Student: A lysine stands out among the isoleucines on one helix of our target, an acyl carrier protein from Paenibacillus. The target sequence is: MTNEIEKQFIDMLHKELPGIEIEISMETNLIQAGVNSISFIKLVILIENEFNISFDEERLDISYFPTIKDIVGYIESELNKNNSLEKKNG

The starting antibody Fv is: VH: QVQLVQSGAEVKKPGASVKVSCKASGYTSNDVLINWMRQAPGQGLEWMGWILVDLDYPKYADKFQGRVTFTLDTSISTAYMELSRLRSDDTAVYYCARTNPNSGDLEYWGQGTLVTVSS VL: DVVMTQSPLSLPVTLGQPASISCRSSQSLSGGTLSNSAHWYLQKPGQSPQLLIYKTSYLYSGVPDRFSGSGSGTDFTLKISRVEAEDVGVYYCMQVRNFKTTFGQGTKLEIK

Predicted structure:
């Protein structure tokens, strides 16, 4: 569920990136929150580890994810793909 | 004010490994991405990969995957590049450089380390 | 991977004359991100590369304004309005799309 993914994502941010502003919401703009090119790389790595997903190389660009809602939506989409692939292989 | 100081020149035989150090000074920084490049004599610059210091997370260029390892000793602000199974065409000057977090360019470069591989 | 192709590879220039170096990427570098632009470096003889132009058109601190950069998409250009003796060296373009860096082959600028 999106709320569980949202909570897991926010918890990960507070744990792994303690310098980020406390009042983070789904509408938070990543660039305005201080995410630069290196912190975006860091965020991608953390997401891939936390959720066991892979970002498409074509999507490794902060402009595709202007808000946290956009990232969470992407995470959910990739998790649904993994579940579909596991059912087909299983 | 940011300085990257590399270890000295090395002479190696084919089949050996070499480990080059890159010491950063003048600041502590989160979001540090240390890149490694090399330049064979008379040739252009070739990117080998980077290491994200905060996460101790390396990314290697495909050509070097399996032969190069990036490591850190954060207690002395030093990054290392180790290249194994050396051959004569690995003779090059090896550079470290730090990525500018806002623009993505390589703003600060080490002085270079000549590695010569000869029998 | 993105291939950066420089032209010319050798550039003899008379002192005081203009010079122009072209760089073409195999994929568009547009996208509006912090890192999806071309960057330019000069490597003077015996030295490490030094940044000249970042994000296609911005002069790095201390770089003379006779240097300029332009371009978009796949085509990028470095220009020197009046070449001076200190400009001798090899010029590289560079890109960092998808956190994978590639350099052009280099353009050797010489005074003839």

How do they meet?

Tutor: That lysine, target K42, pairs with heavy D54, while heavy side chains cover target I38, I41, I45 and L46. The light chain reaches the target's acidic loop, E57 to D61. All structures and binding outcomes here are computed, not measured. Numbering is sequential along each chain; I label binder residues heavy or light, and unlabelled ones are the target's.

Student: Might the heavy W50V variant be expected to bind more poorly?

Tutor: Yes, far poorer binding is expected. The CDR-H2 tryptophan rests against I41. Valine probably cannot fill that space, though its pose is too uncertain to say.

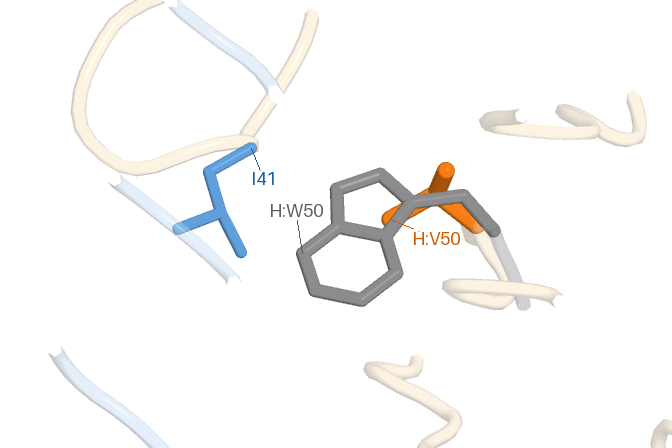
Heavy W50V laid onto the parent's pose beside I41, with the old side chain gray, the new orange and the target blue. Only one of the repeated predictions is pictured each time, with dashes for its possible hydrogen bonds; a bond that most other predictions lack is treated as absent in the text.

Student: Assume heavy W50M instead. Is binding predicted to drop?

Tutor: Yes, steeply. Methionine finds no stable contact, light F99 leaves F40 and L60, and light K100 loses its salt bridge to E57. Hydrophobicity alone seems a poor substitute for the broad, rigid ring.

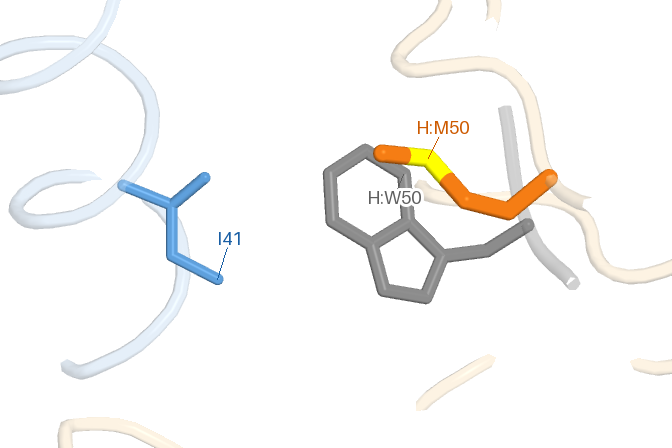
Heavy W50M beside target I41.

Student: Does heavy L55F/light K100R reduce predicted affinity?

Tutor: No, it stays about level. Phenylalanine covers K42, I45 and L46 as leucine does. Arginine gives up the E57 salt bridge, but heavy K59 forms one, perhaps compensating.

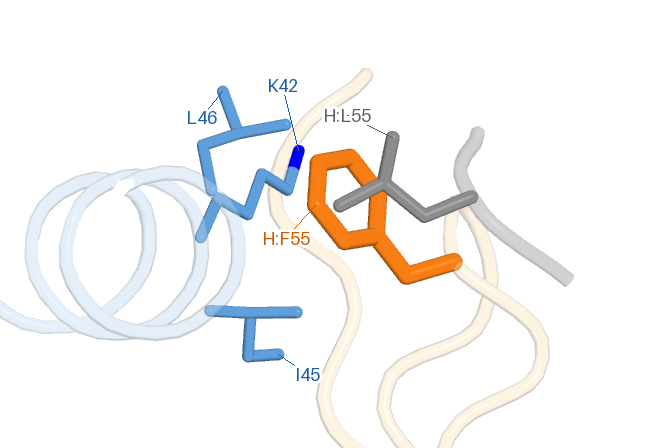
Heavy L55F with target K42, I45 and L46.

Student: What happens if we go with heavy P101A/light T33N?

Tutor: Modelled binding is roughly unchanged. Alanine keeps the backbone-to-backbone hydrogen bond with S37 and the I38 contact, trading another S37 bond for packing against N36. The asparagine adds a backbone hydrogen bond with D61, for no net benefit.

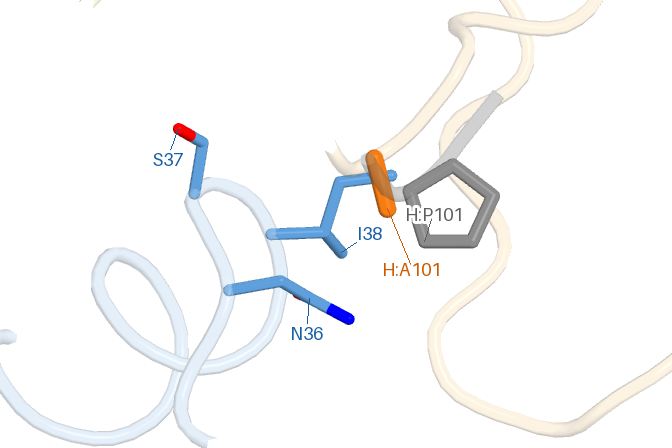
Heavy P101A with target N36, S37 and I38.

Student: Does heavy D31R/light S35H weaken or strengthen the association?

Tutor: It is predicted to weaken it. Aspartate sits against I38 and S39, whereas arginine only grazes them, and histidine hardly reaches D61. A positive charge near K42 may be unwelcome, but neither mutation is tested alone.

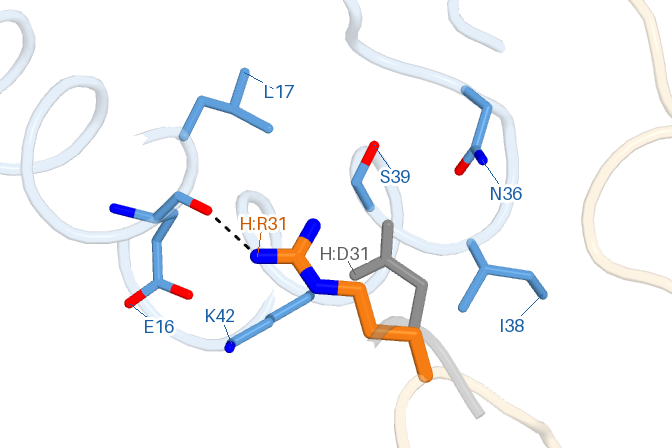
Heavy D31R with target residues including I38, S39 and K42.

Student: Might heavy T99L/light T33N be expected to bind more poorly?

Tutor: Yes, poorer binding is expected. Leucine touches I38 as threonine does, and the asparagine hydrogen-bonds to S37. Light F99 shifts from F40 and L60 toward S37, but it also loses those contacts in the neutral heavy L55F/light K100R variant, so the cause is unclear.

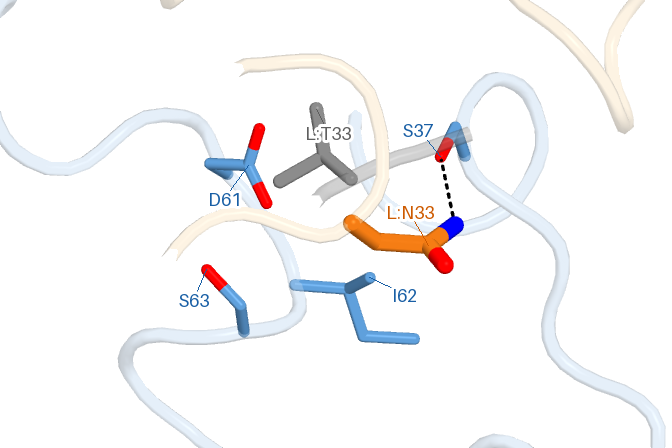
Light T33N with target S37, D61, I62 and S63.

Student: Assume heavy G104D is introduced. Is binding predicted to drop?

Tutor: No, it's predicted to rise. Glycine in CDR-H3 scarcely reaches S37, while aspartate hydrogen-bonds to it, and light L34 gains contact with I62. A carboxylate is a good acceptor for a serine hydroxyl, which plausibly explains the gain. This variant replaces the starting design as the parent.

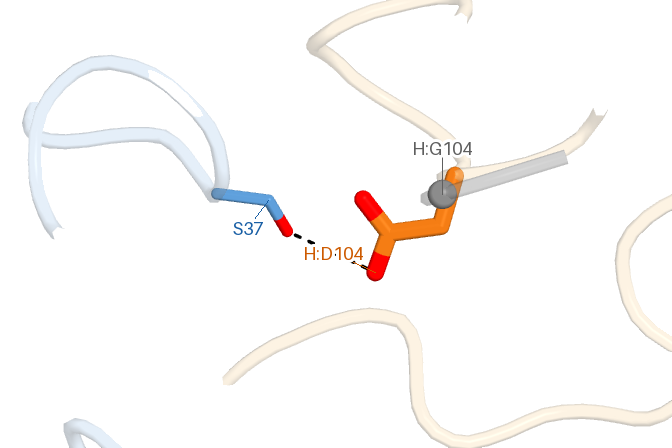
Heavy G104D beside target S37.

Student: Does heavy Y57H/T99F reduce affinity?

Tutor: No, it raises predicted affinity and becomes the parent. Histidine keeps tyrosine's contact with I45, while phenylalanine spans S37 and I38, where threonine meets only I38. The ring may fill that space better, although the credit belongs to the pair.

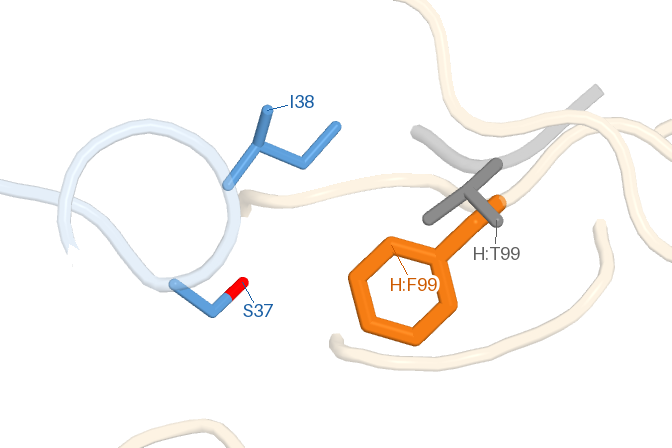
Heavy T99F with target S37 and I38.

Student: What happens to binding with heavy D104K?

Tutor: It is predicted to get much weaker. Lysine lies against S37 without the hydrogen bond, and the parent's salt bridge from heavy D31 to K42 disappears. That supports the idea that this position wants an acceptor rather than a long cation.

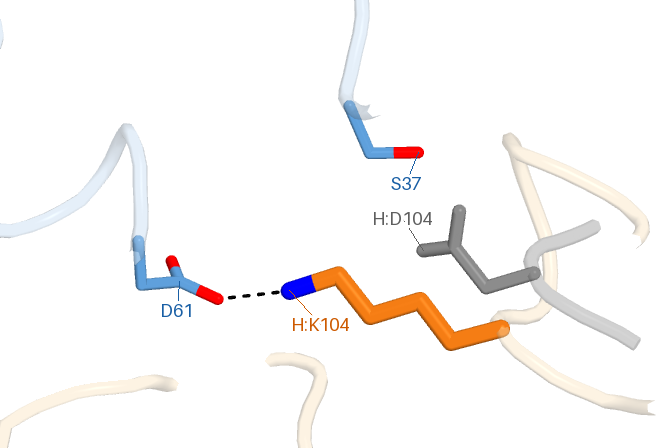
Heavy D104K with target S37 and D61.

Student: Does light G31N weaken or strengthen the association?

Tutor: Neither, in the predictions. Both residues merely brush S63 at the rim of the interface. Light N98 gains a hydrogen bond to E58, with no evident payoff.

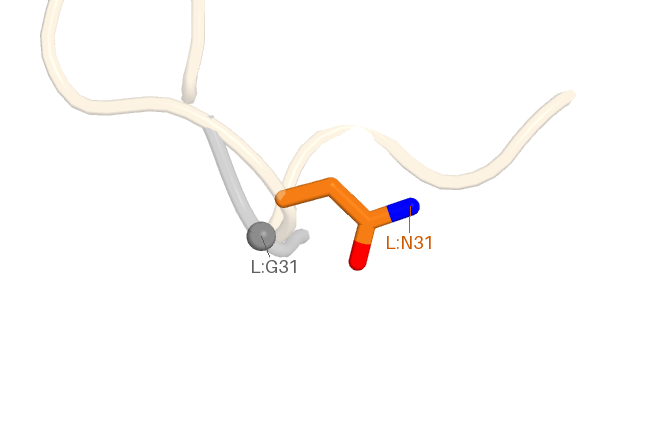
Light G31N, with no target residue close enough to draw.

Student: Might heavy E107D/light T33L be expected to bind more poorly?

Tutor: No, binding should be similar. Neither acid at heavy 107 engages the target. Leucine exchanges threonine's hydrogen bond to D61, present in this parent, for packing against I31, N36, S37 and I62. Heavy P101 and light L34 each lose an S37 interaction, so gains and losses may cancel.

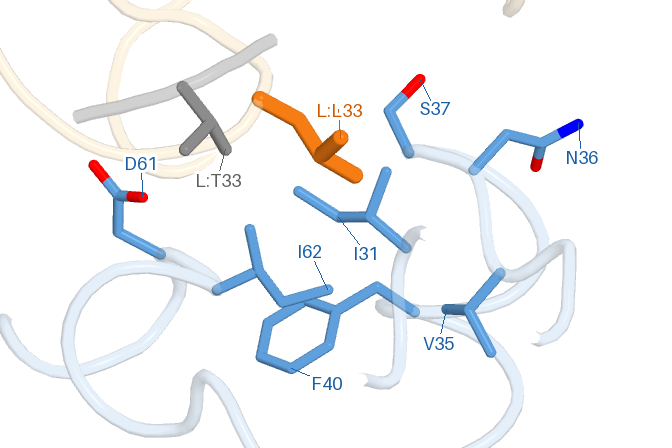
Light T33L with target residues including I31, N36, S37 and I62.

Student: Suppose we introduce heavy N102Y. Is binding predicted to drop?

Tutor: No, it's predicted to stay level. Asparagine has no lasting contact, whereas tyrosine lies against N36 and hydrogen-bonds to it. The contacts don't explain why that brings nothing; perhaps an exposed bond only replaces one with water.

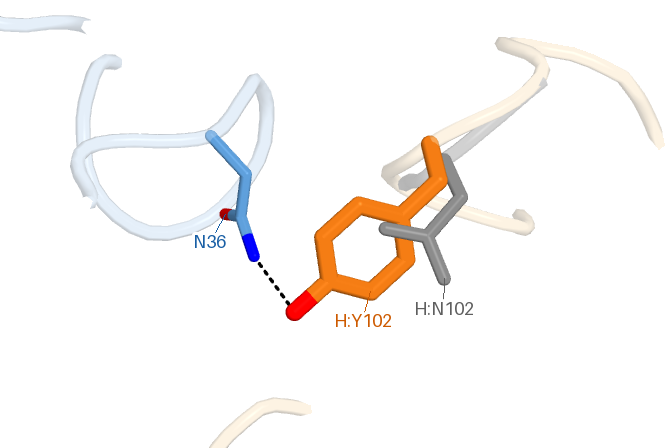
Heavy N102Y beside target N36.

Student: Does heavy H57L/light N98I reduce predicted affinity?

Tutor: Yes, greatly. Leucine still meets I45. Isoleucine still touches E57 and L60, but loses E58 and cannot make asparagine's hydrogen bonds to the E57 and L60 backbone. Leaving those polar groups unpaired is a plausible cost, though the heavy mutation could contribute too.

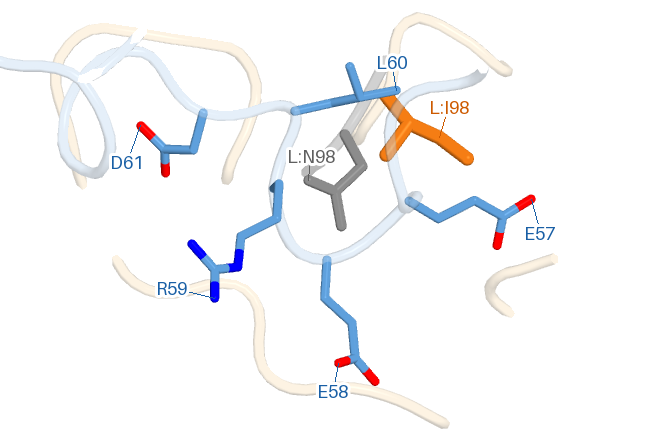
Light N98I beside the target loop from E57 to D61.

Student: What happens if we go with heavy L52F/light F99L?

Tutor: Computed binding gets far weaker. The new heavy ring adds I38 to its K42 contact, while heavy D31 loses both, suggesting crowding. The light leucine keeps I41 but lets go of S37, and heavy D62 ends up near the like-charged E57. Either mutation could be responsible.

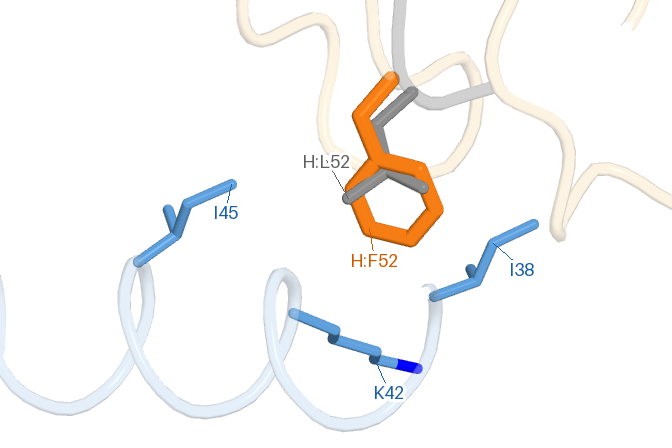
Heavy L52F with target I38, K42 and I45.

Student: Does heavy L33M/light T33S weaken or strengthen the association?

Tutor: It is expected to do neither. Methionine covers I38 as leucine does, and serine preserves threonine's hydrogen bond to D61. Each apparently retains the chemistry its position uses.

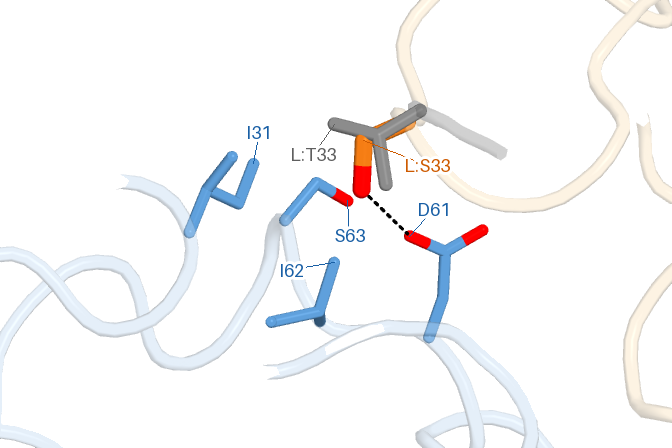
Light T33S with target I31, D61, I62 and S63.

Student: Might heavy L52V be expected to bind more poorly?

Tutor: No, it should bind about as well. Valine still leans on K42, so a smaller aliphatic group seems sufficient beside the lysine's hydrocarbon stem.

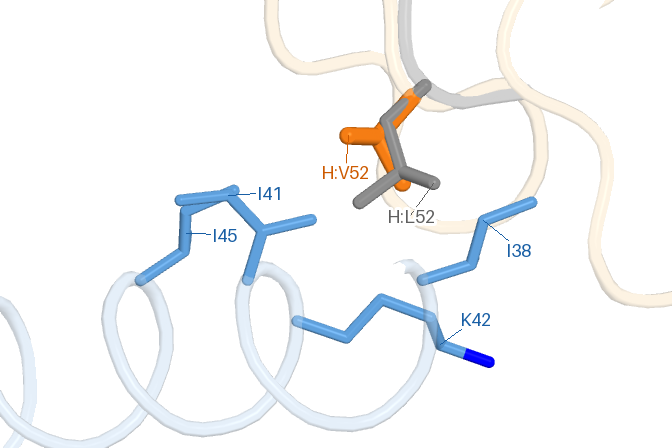
Heavy L52V with target I38, I41, K42 and I45.

Student: Assume light R97P is introduced. Is binding predicted to drop?

Tutor: No, it's predicted to hold steady. Arginine only skims E58 and Y64, so proline, with no stable contact, probably forfeits little. Nearby, light N98 loses its hydrogen bond to L60 while light F99 gains packing there.

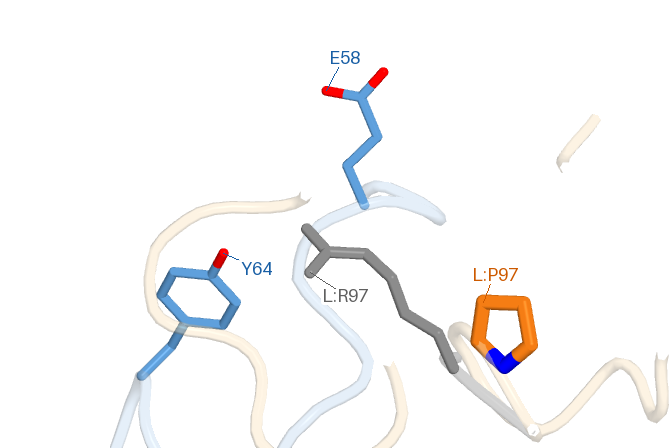
Light R97P with target E58 and Y64.

Student: Which design comes out best overall?

Tutor: The parent carrying heavy Y57H/T99F/G104D, with the light chain unchanged. It is predicted to bind far better than the start, with moderate confidence in the modelled interface. Its sequence is: VH: QVQLVQSGAEVKKPGASVKVSCKASGYTSNDVLINWMRQAPGQGLEWMGWILVDLDHPKYADKFQGRVTFTLDTSISTAYMELSRLRSDDTAVYYCARFNPNSDDLEYWGQGTLVTVSS VL: DVVMTQSPLSLPVTLGQPASISCRSSQSLSGGTLSNSAHWYLQKPGQSPQLLIYKTSYLYSGVPDRFSGSGSGTDFTLKISRVEAEDVGVYYCMQVRNFKTTFGQGTKLEIK

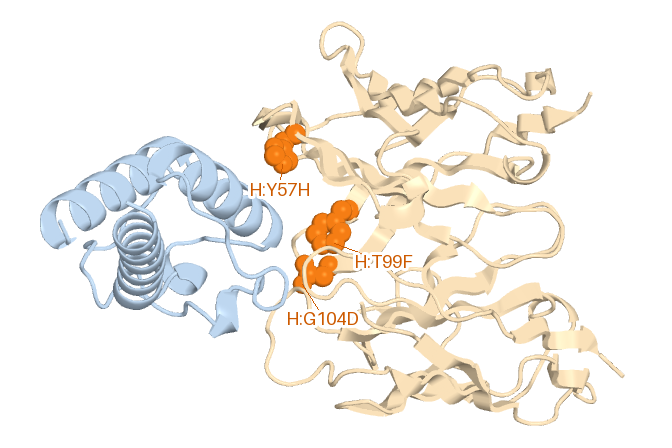
The final complex, with the target pale blue, the binder pale orange and the side chains of heavy Y57H/T99F/G104D as orange spheres.

Student: So what does this target want from a binder?

Tutor: The predictions favor aromatic cover for its hydrophobic helix, with well-placed polar partners alongside. The clearest preferences are tryptophan at heavy 50 against I41 and aspartate at heavy 104 for S37. Heavy F99 over S37 and I38 and heavy H57 on I45 are favored as a pair.

Evidence from paired mutations is less direct, but supports keeping heavy D31 near K42, light N98 on the acidic loop's backbone and light F99 on I41. The best model also pairs heavy D54 with K42, and heavy K59 and light K100 with E57. Leucine or valine serves at heavy 52.

The predictions argue against smaller, nonaromatic residues at heavy 50 and lysine at heavy 104, and more tentatively against arginine at heavy 31 or a bulky ring at heavy 52. Extra contacts around the rim bring no clear predicted gain, so they favor securing the fit around S37, I38 and I41 first.